User: The target is HalOD1 output domain-containing protein: MCTQSHAAGDETGYDPTTGTYHATFEPTAPDDSVVVAIVTAVATATNRSVTALEPLYWTVDAESLAVLLASSPTDPIEVAFTYEDCRVTVSSHGTVVVDPSE

The starting nanobody, numbered sequentially along the chain: QVQLQESGGGLVQAGGSLRLSCTASGRTSFTYTMGWFRQAPGKEREFVATVLLHFGETDYADSVKGRFTISRDNAKNTVYLQMNSLKPEDTAVYYCAADRGFSLSRGGDYDYWGQGTQVTVSS

Here is the predicted structure of the unmutated complex.
């Protein structure tokens, strides 16, 4: 079973087929929900407290990321980066995928 | 880009209670930790309490544990410090601080600071 302490669906889940951790956020507003989703998913993927992670803003401009993802472009946008030695992919349709094998 | 405004300071007798408020304004999205520090005359600024705004996890200095409670109201962008069983040693200027990381930092490396509010505890 995934290490998530709550029901799956709107919190971090583990996909054993790919070895990745998945979270969702609400993409229609350029707020900090995407940052919370990223940090929570990475904390789960690395089995660490969120307080043990480096601030996300050291890696990516979180406000600009939120604005870009909320822009609702004709084609979906994906943004990928390395954070805490995980490959993180975030989409404009409200998904976060964390691959800790990086 | 974030301004912090403290309120609720004043003069109180030993054993009394006081509640400080700190309201954040400006570009308040992407601020994840808020806390309280204090500085008495002739002393270094010291950590009092901190809270993660989205998760609710808290930390307290040993000298205030059990007497002070930090809380937040995210809808109002406000944190509170409920100070009970006050002692003359609690006399200080209390500063609100906010940070763009999720660290419960005791070291005062927060990104944003308020101007401070005076708390004076008389015997």
């Amino acid at each position: 079973m995934c290490t998530q302490s709550h029901a799956a669906g709107d919190e971090t889940g583990y996909d054993p087929t790919t070895g990745t951790y998945h979270a969702t956020f609400e993409p229609t507003a350029p707020d900090d929900s995407v940052v919370v989703a990223i940090v929570t998913a990475v904390a789960t993927a690395t089995n660490r407290s969120v307080t043990a992670l480096e601030p996300l803003y050291w890696t990516v401009d979180a406000e600009s990321l939120a604005v870009l993802l909320a822009s609702s472009p004709t084609d979906p946008i994906e943004v990928a980066f390395t954070y805490e030695d995980c490959r993180v992919t975030v989409s404009s349709h409200g998904t976060v995928v964390v691959d800790p094998s990086e | 880009q974030v301004q912090l405004q403290e309120s609720g300071g004043g003069l109180v007798q030993a054993g009394g209670s006081l509640r400080l408020s700190c309201t954040a304004s400006g570009r308040t999205s992407f601020t994840y930790t808020m806390g309280w520090f204090r500085q008495a005359p002739g002393k270094e600024r010291e950590f009092v309490a901190t809270v993660l705004l989205h998760f609710g996890e808290t930390d307290y200095a040993d000298s205030v544990k059990g007497r002070f409670t930090i809380s937040r109201d995210n809808a109002k962008n406000t944190v509170y410090l409920q100070m009970n069983s006050l002692k003359p040693e609690d006399t200080a200027v209390y500063y609100c601080a906010a940070d763009r990381g999720f660290s419960l930092s005791r070291g005062g490396d927060y990104d944003y600071w308020g101007q401070g509010t005076q708390v004076t505890v008389s015997s």

Model: All structures and binding outcomes here are computed, and none has been measured.

User: The first step is F30E+F55R. Binder Phe30 lies against target Asp31, Asp32, Val35, Ala62, Glu63 and Ala66, and binder Phe55 against target Val36 and Val50. Would this give a better predicted binder than the starting reference?

Model: No, a worse one, with no reliable placement on the target. Glu30 would face acidic residues and Arg55 would face valines, so either could be responsible.

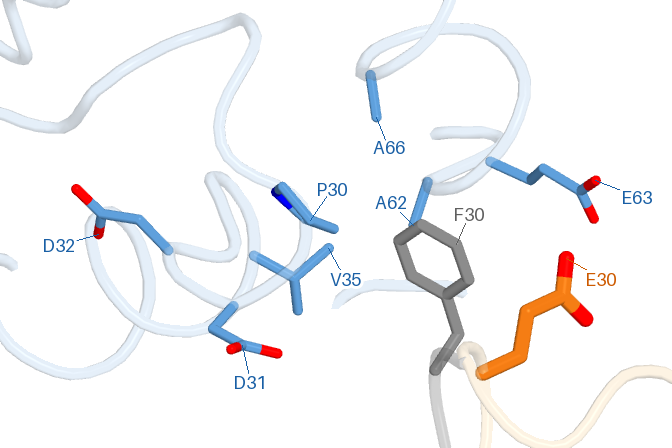
F30E by target Asp31, Asp32, Val35 and Glu63, with the old side chain gray, the new one orange and the target blue. Throughout, dashed lines are the polar contacts of just the one model drawn; the text counts only contacts that most of the models share.

User: F30K+H54W replaces Phe30 and binder His54, which hydrogen-bonds to target Asp32 and touches Val36. Does the modelled complex tighten or loosen?

Model: It loosens, and the binding geometry is uncertain. Lysine complements the nearby acids but may not substitute for a ring, while tryptophan may crowd the His54 site.

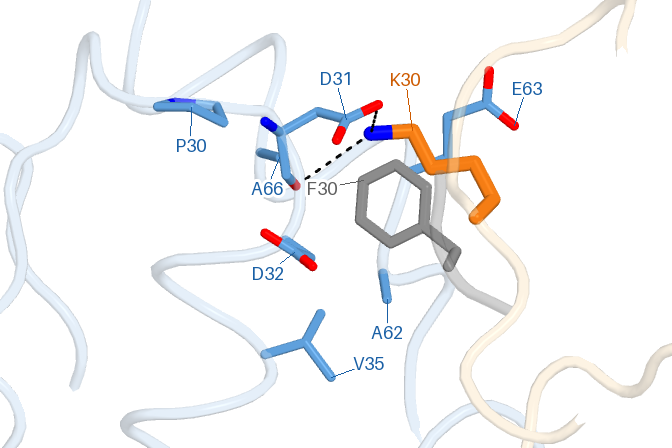
F30K beside target Asp31, Asp32, Val35 and Glu63.

User: Binder Arg27 forms a salt bridge with target Glu63, and binder Arg100 rests on target Tyr57. True or false: R27S+R100F is predicted to outperform the reference.

Model: False, it underperforms, without a dependable pose. Serine cannot form the salt bridge, and phenylalanine may be a poor substitute against Tyr57.

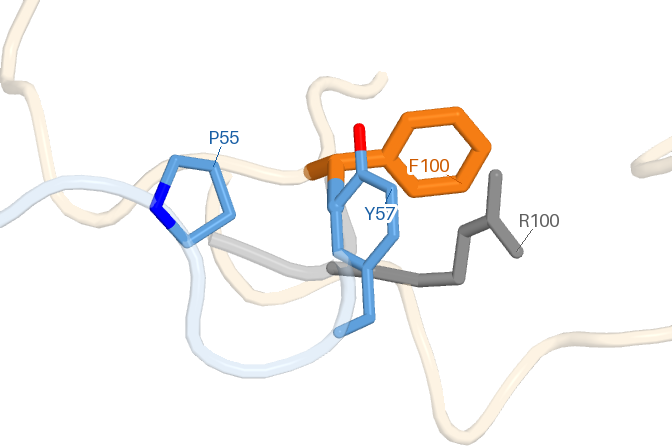
R100F near target Pro55 and Tyr57.

User: F55L+L104D changes Phe55, on target Val36 and Val50, and binder Leu104, on target Thr51. Should I expect a better binder?

Model: Yes, a better predicted binder, and it becomes the reference. Leu55 touches target Thr40 and Val50, and Asp104 adds a hydrogen bond to Thr51, although binder Phe102 leaves target Val35. Leucine keeps the patch hydrophobic and aspartate suits a hydroxyl, so either may help.

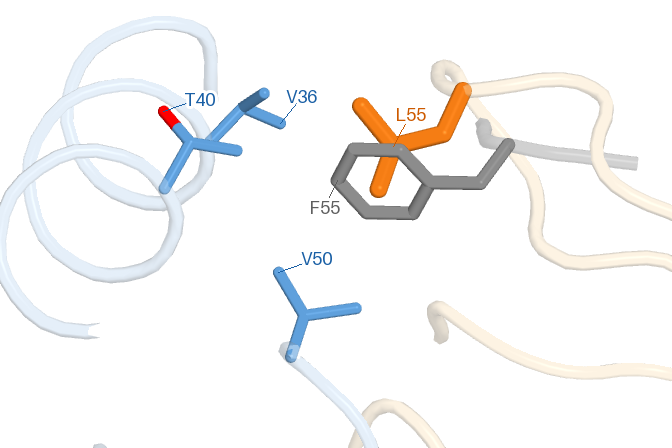
F55L among target Val36, Thr40 and Val50.

User: Next is R27K+Y32F. Arg27 pairs with target Glu63, while binder Tyr32 touches target Asp32 and Val35 and here hydrogen-bonds to that aspartate. Tighter or looser in the model?

Model: Tighter, so both mutations carry forward. Lys27 keeps the salt bridge and also packs against Glu63. Phe32 keeps the ring contacts without the hydrogen bond, suggesting that the hydroxyl is dispensable.

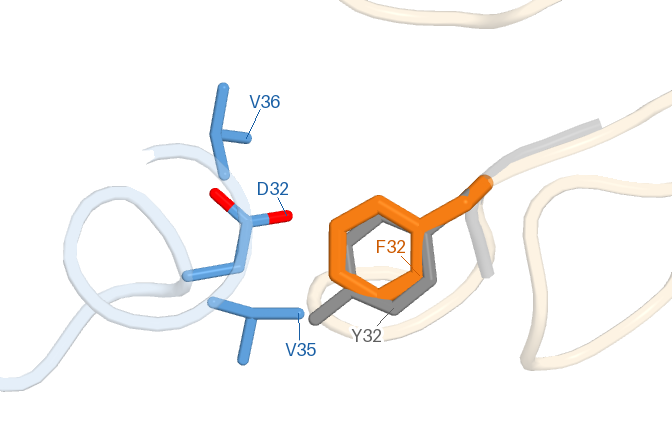
Y32F beside target Asp32, Val35 and Val36.

User: Binder Phe30 and Phe32 both touch target Asp32 and Val35. True or false: F30M+F32M would beat the reference in the predictions.

Model: False, it falls far behind and has no trustworthy pose. Methionine is hydrophobic but flexible, so flat, rigid shape probably matters in at least one position.

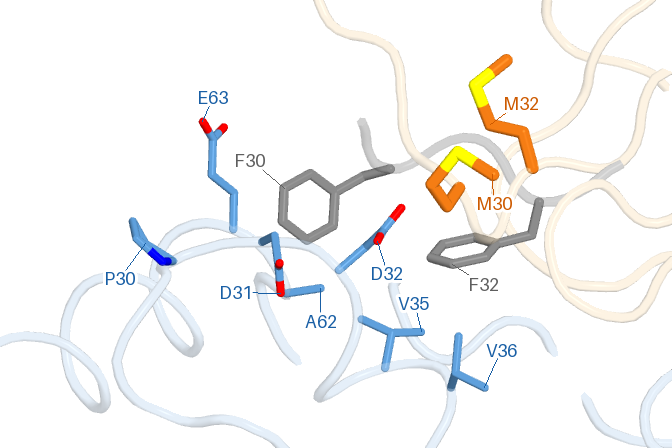
F30M+F32M, overlaid on the earlier pose, near target Asp32, Val35 and Glu63.

User: F30R+G101I replaces Phe30 in its broad patch and binder Gly101, which grazes target Pro55. Is the predicted binder better?

Model: No, much worse, and its placement is unresolved. As with lysine, positive charge may not make up for the ring. Isoleucine could also strain the CDR3 loop.

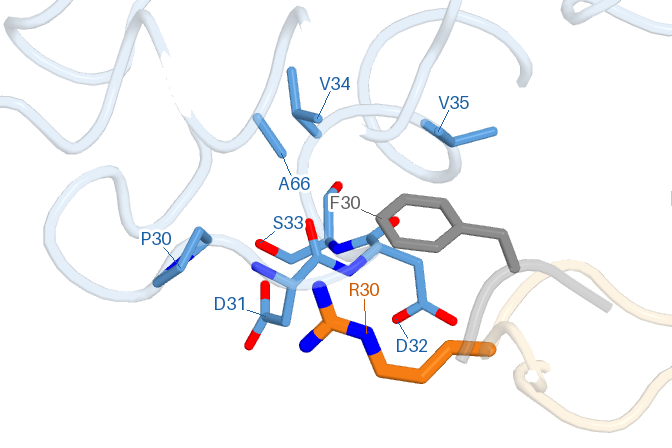
F30R, overlaid on the earlier pose, near target Asp31, Asp32, Val35 and Ala66.

User: K27R+D104L restores the original residues opposite target Glu63 and Thr51, where Lys27 and Asp104 now sit. Does the modelled complex tighten or loosen?

Model: It loosens. Arg27 keeps the salt bridge, Leu104 touches Thr51, and Phe102 gains target Val36. Leucine cannot hydrogen-bond through its side chain, but that bond comes and goes even with aspartate, so the cause is unclear.

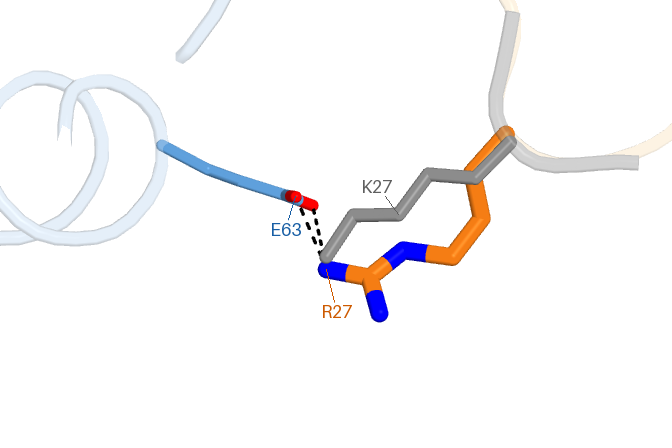
K27R opposite target Glu63.

User: F30L+S103E changes Phe30 and binder Ser103, which only brushes target Thr51. True or false: it is predicted to outperform the reference.

Model: False, it does far worse. The nanobody shifts, Leu30 keeps only target Glu63, and His54 stops packing against target Asp32. Glu103 remains marginal, so the lost ring is the likelier cause.

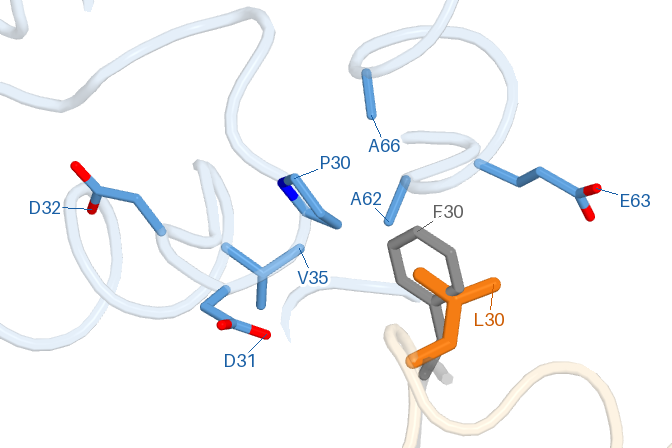
F30L beside target Asp32, Val35, Ala62 and Glu63.

User: S103T+G108D changes that same serine and binder Gly108, which has no consistent target contact. Would it give a better predicted binder?

Model: Yes, and this is the new reference. Thr103 still only brushes Thr51, Asp108 makes no lasting contact, and His54 loses its packing on target Asp32. The contacts do not explain the gain.

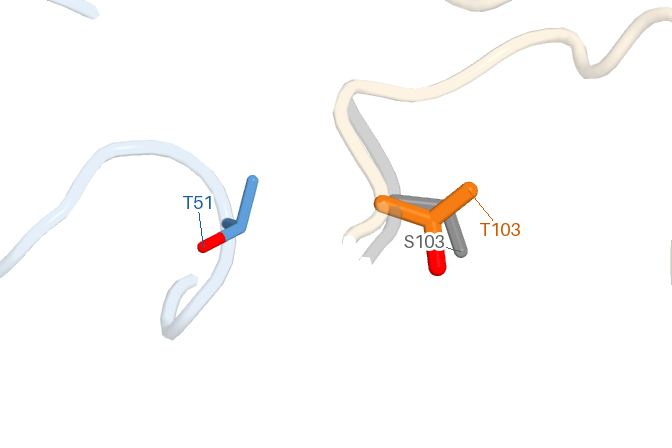
S103T near target Thr51.

User: Arg100 now packs against and hydrogen-bonds to target Tyr57, and Phe102 covers target Val39 and Val50. Does R100L+F102I tighten or loosen the modelled complex?

Model: It loosens it greatly, leaving no credible pose. Leucine lacks arginine's reach and polar tip, and isoleucine may span the valines less well than a ring.

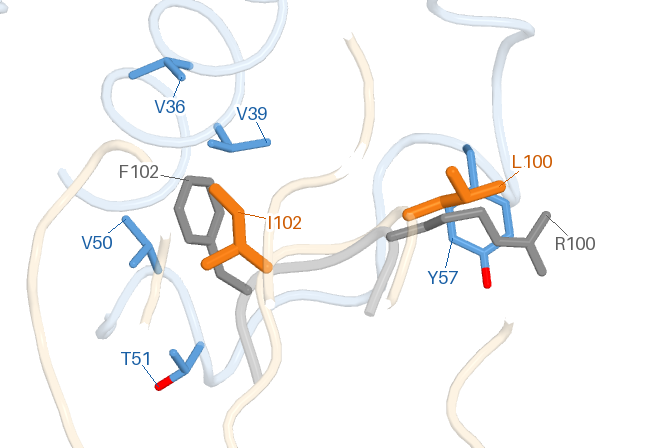
R100L+F102I near target Val39, Val50 and Tyr57.

User: R100V+D104N replaces Arg100 and Asp104, which hydrogen-bond to target Tyr57 and Thr51 respectively. True or false: the model favors it over the reference.

Model: False, by a wide margin. Asn104 preserves the Thr51 contacts, and His54 packs on target Asp32 again. Val100 touches Tyr57 without the hydrogen bond, which makes losing arginine the main suspect.

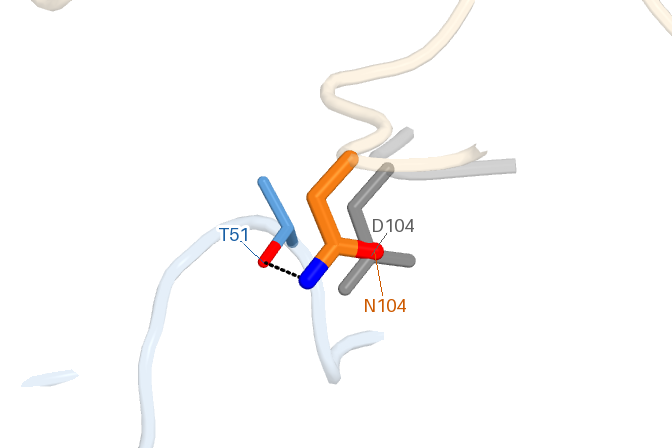
D104N beside target Thr51.

User: F30L+D104V changes Phe30 in its patch and Asp104 on target Thr51. Can I expect a better binder?

Model: No, the prediction is much worse. Leu30 again reaches only target Glu63. Val104 touches Thr51 without hydrogen bonding, and Arg100 loses its bond to Tyr57. Phe102 gains target Val36, apparently too little to offset these losses.

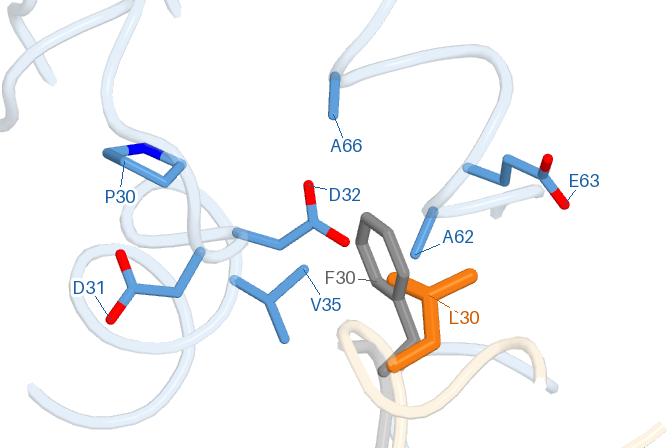
F30L among target Asp31, Val35, Glu63 and Ala66.

User: F30L+F32K replaces Phe30 and Phe32, the latter now touching target Asp32, Val35 and Val36. Tighter or looser in the model?

Model: Far looser, with no settled pose. Lysine could pair with the aspartate but would put charge beside the valines, probably compounding the loss of Phe30.

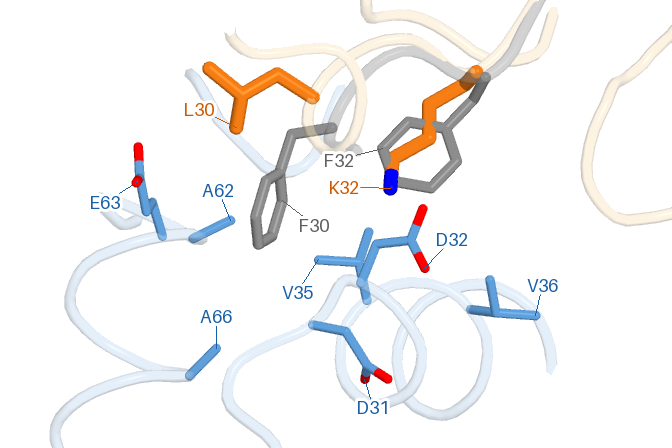
F30L+F32K, overlaid on the earlier pose, near target Asp32, Val35, Val36 and Glu63.

User: Lys27 pairs with target Glu63, and Gly101 grazes target Pro55. True or false: K27R+G101S is predicted to outperform the reference.

Model: True, and both mutations are kept. Arg27 holds the salt bridge, and Ser101 now packs against Pro55. Serine plausibly fills a small gap, though its effect is not isolated.

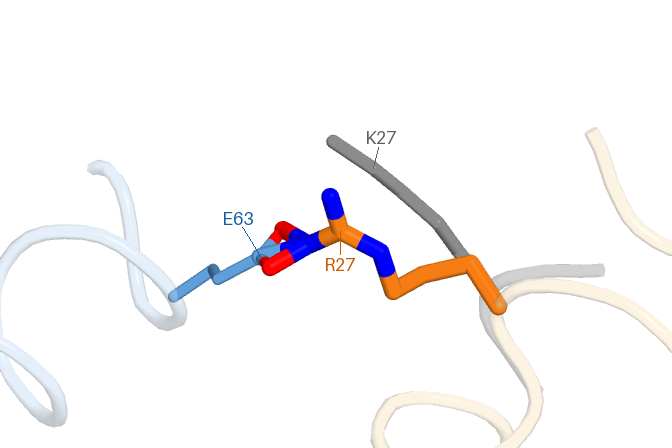
K27R beside target Glu63.

User: S29L+F102L changes binder Ser29, just in reach of target Asp32, and Phe102, on target Val39 and Val50. Is this a better predicted binder?

Model: No, a far worse one. Leu29 meets target Asp31, and Leu102 still touches both valines. Leucine may suit an acidic neighbor poorly or fill the valine patch less fully, but the contacts do not settle it.

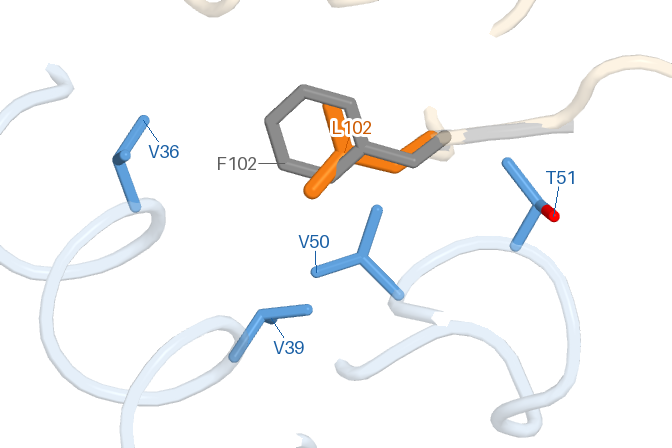
F102L among target Val36, Val39, Val50 and Thr51.

User: R27K+D104N changes Arg27, paired with target Glu63, and Asp104, resting on target Thr51. Does the modelled complex tighten or loosen?

Model: Neither, it is about the same, so the reference stays. Lys27 keeps the salt bridge and Asn104 the Thr51 contact. Both swaps seem tolerated, which further implicates R100V in the earlier R100V+D104N result.

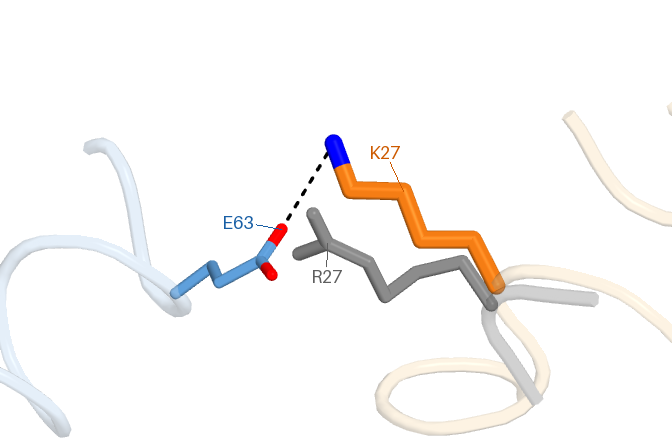
R27K opposite target Glu63.

User: Which design is best overall?

Model: The one carrying Y32F+F55L+G101S+S103T+L104D+G108D, which has a confident modelled interface and is predicted to bind far better than the start: QVQLQESGGGLVQAGGSLRLSCTASGRTSFTFTMGWFRQAPGKEREFVATVLLHLGETDYADSVKGRFTISRDNAKNTVYLQMNSLKPEDTAVYYCAADRSFTDSRGDDYDYWGQGTQVTVSS

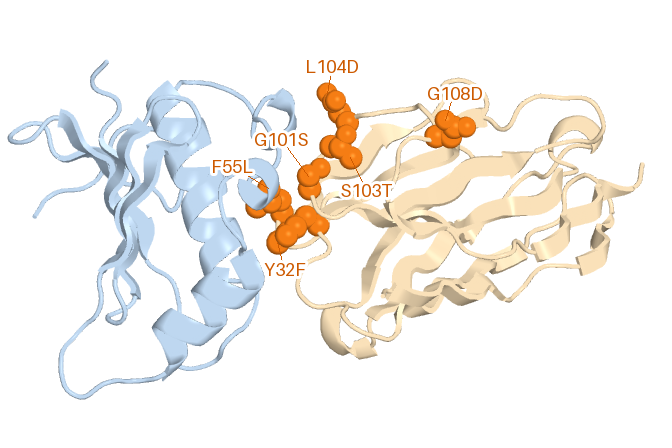
The whole final complex, with the target pale blue, the binder pale orange and side chains that differ from the start as orange spheres.

User: What does this target want from a binder?

Model: The predictions favor aromatic rings on its helical surface, with polar partners nearby. In CDR1, that means Phe30 across the target patch around Val35, Ala62 and Ala66, Phe32 against target Asp32 and Val35, and arginine or lysine at 27 for target Glu63. In CDR2, the best design keeps Leu52 on target Thr51, His54 hydrogen-bonded to target Asp32, and a hydrophobic Leu55 on target Val50.

In CDR3, they favor Arg100 against target Tyr57, a small Ser101 at Pro55, Phe102 over Val39 and Val50, and aspartate or asparagine at 104 beside Thr51. Thr103 and Asp108 accompany a gain with no clear explanation.

They argue against replacing Phe30, Arg100 or Phe102, since every such variant fares worse, and against nonaromatic residues at 32, arginine at 55 or hydrophobic residues at 104. Because the mutations come in pairs, each single-position preference remains an inference.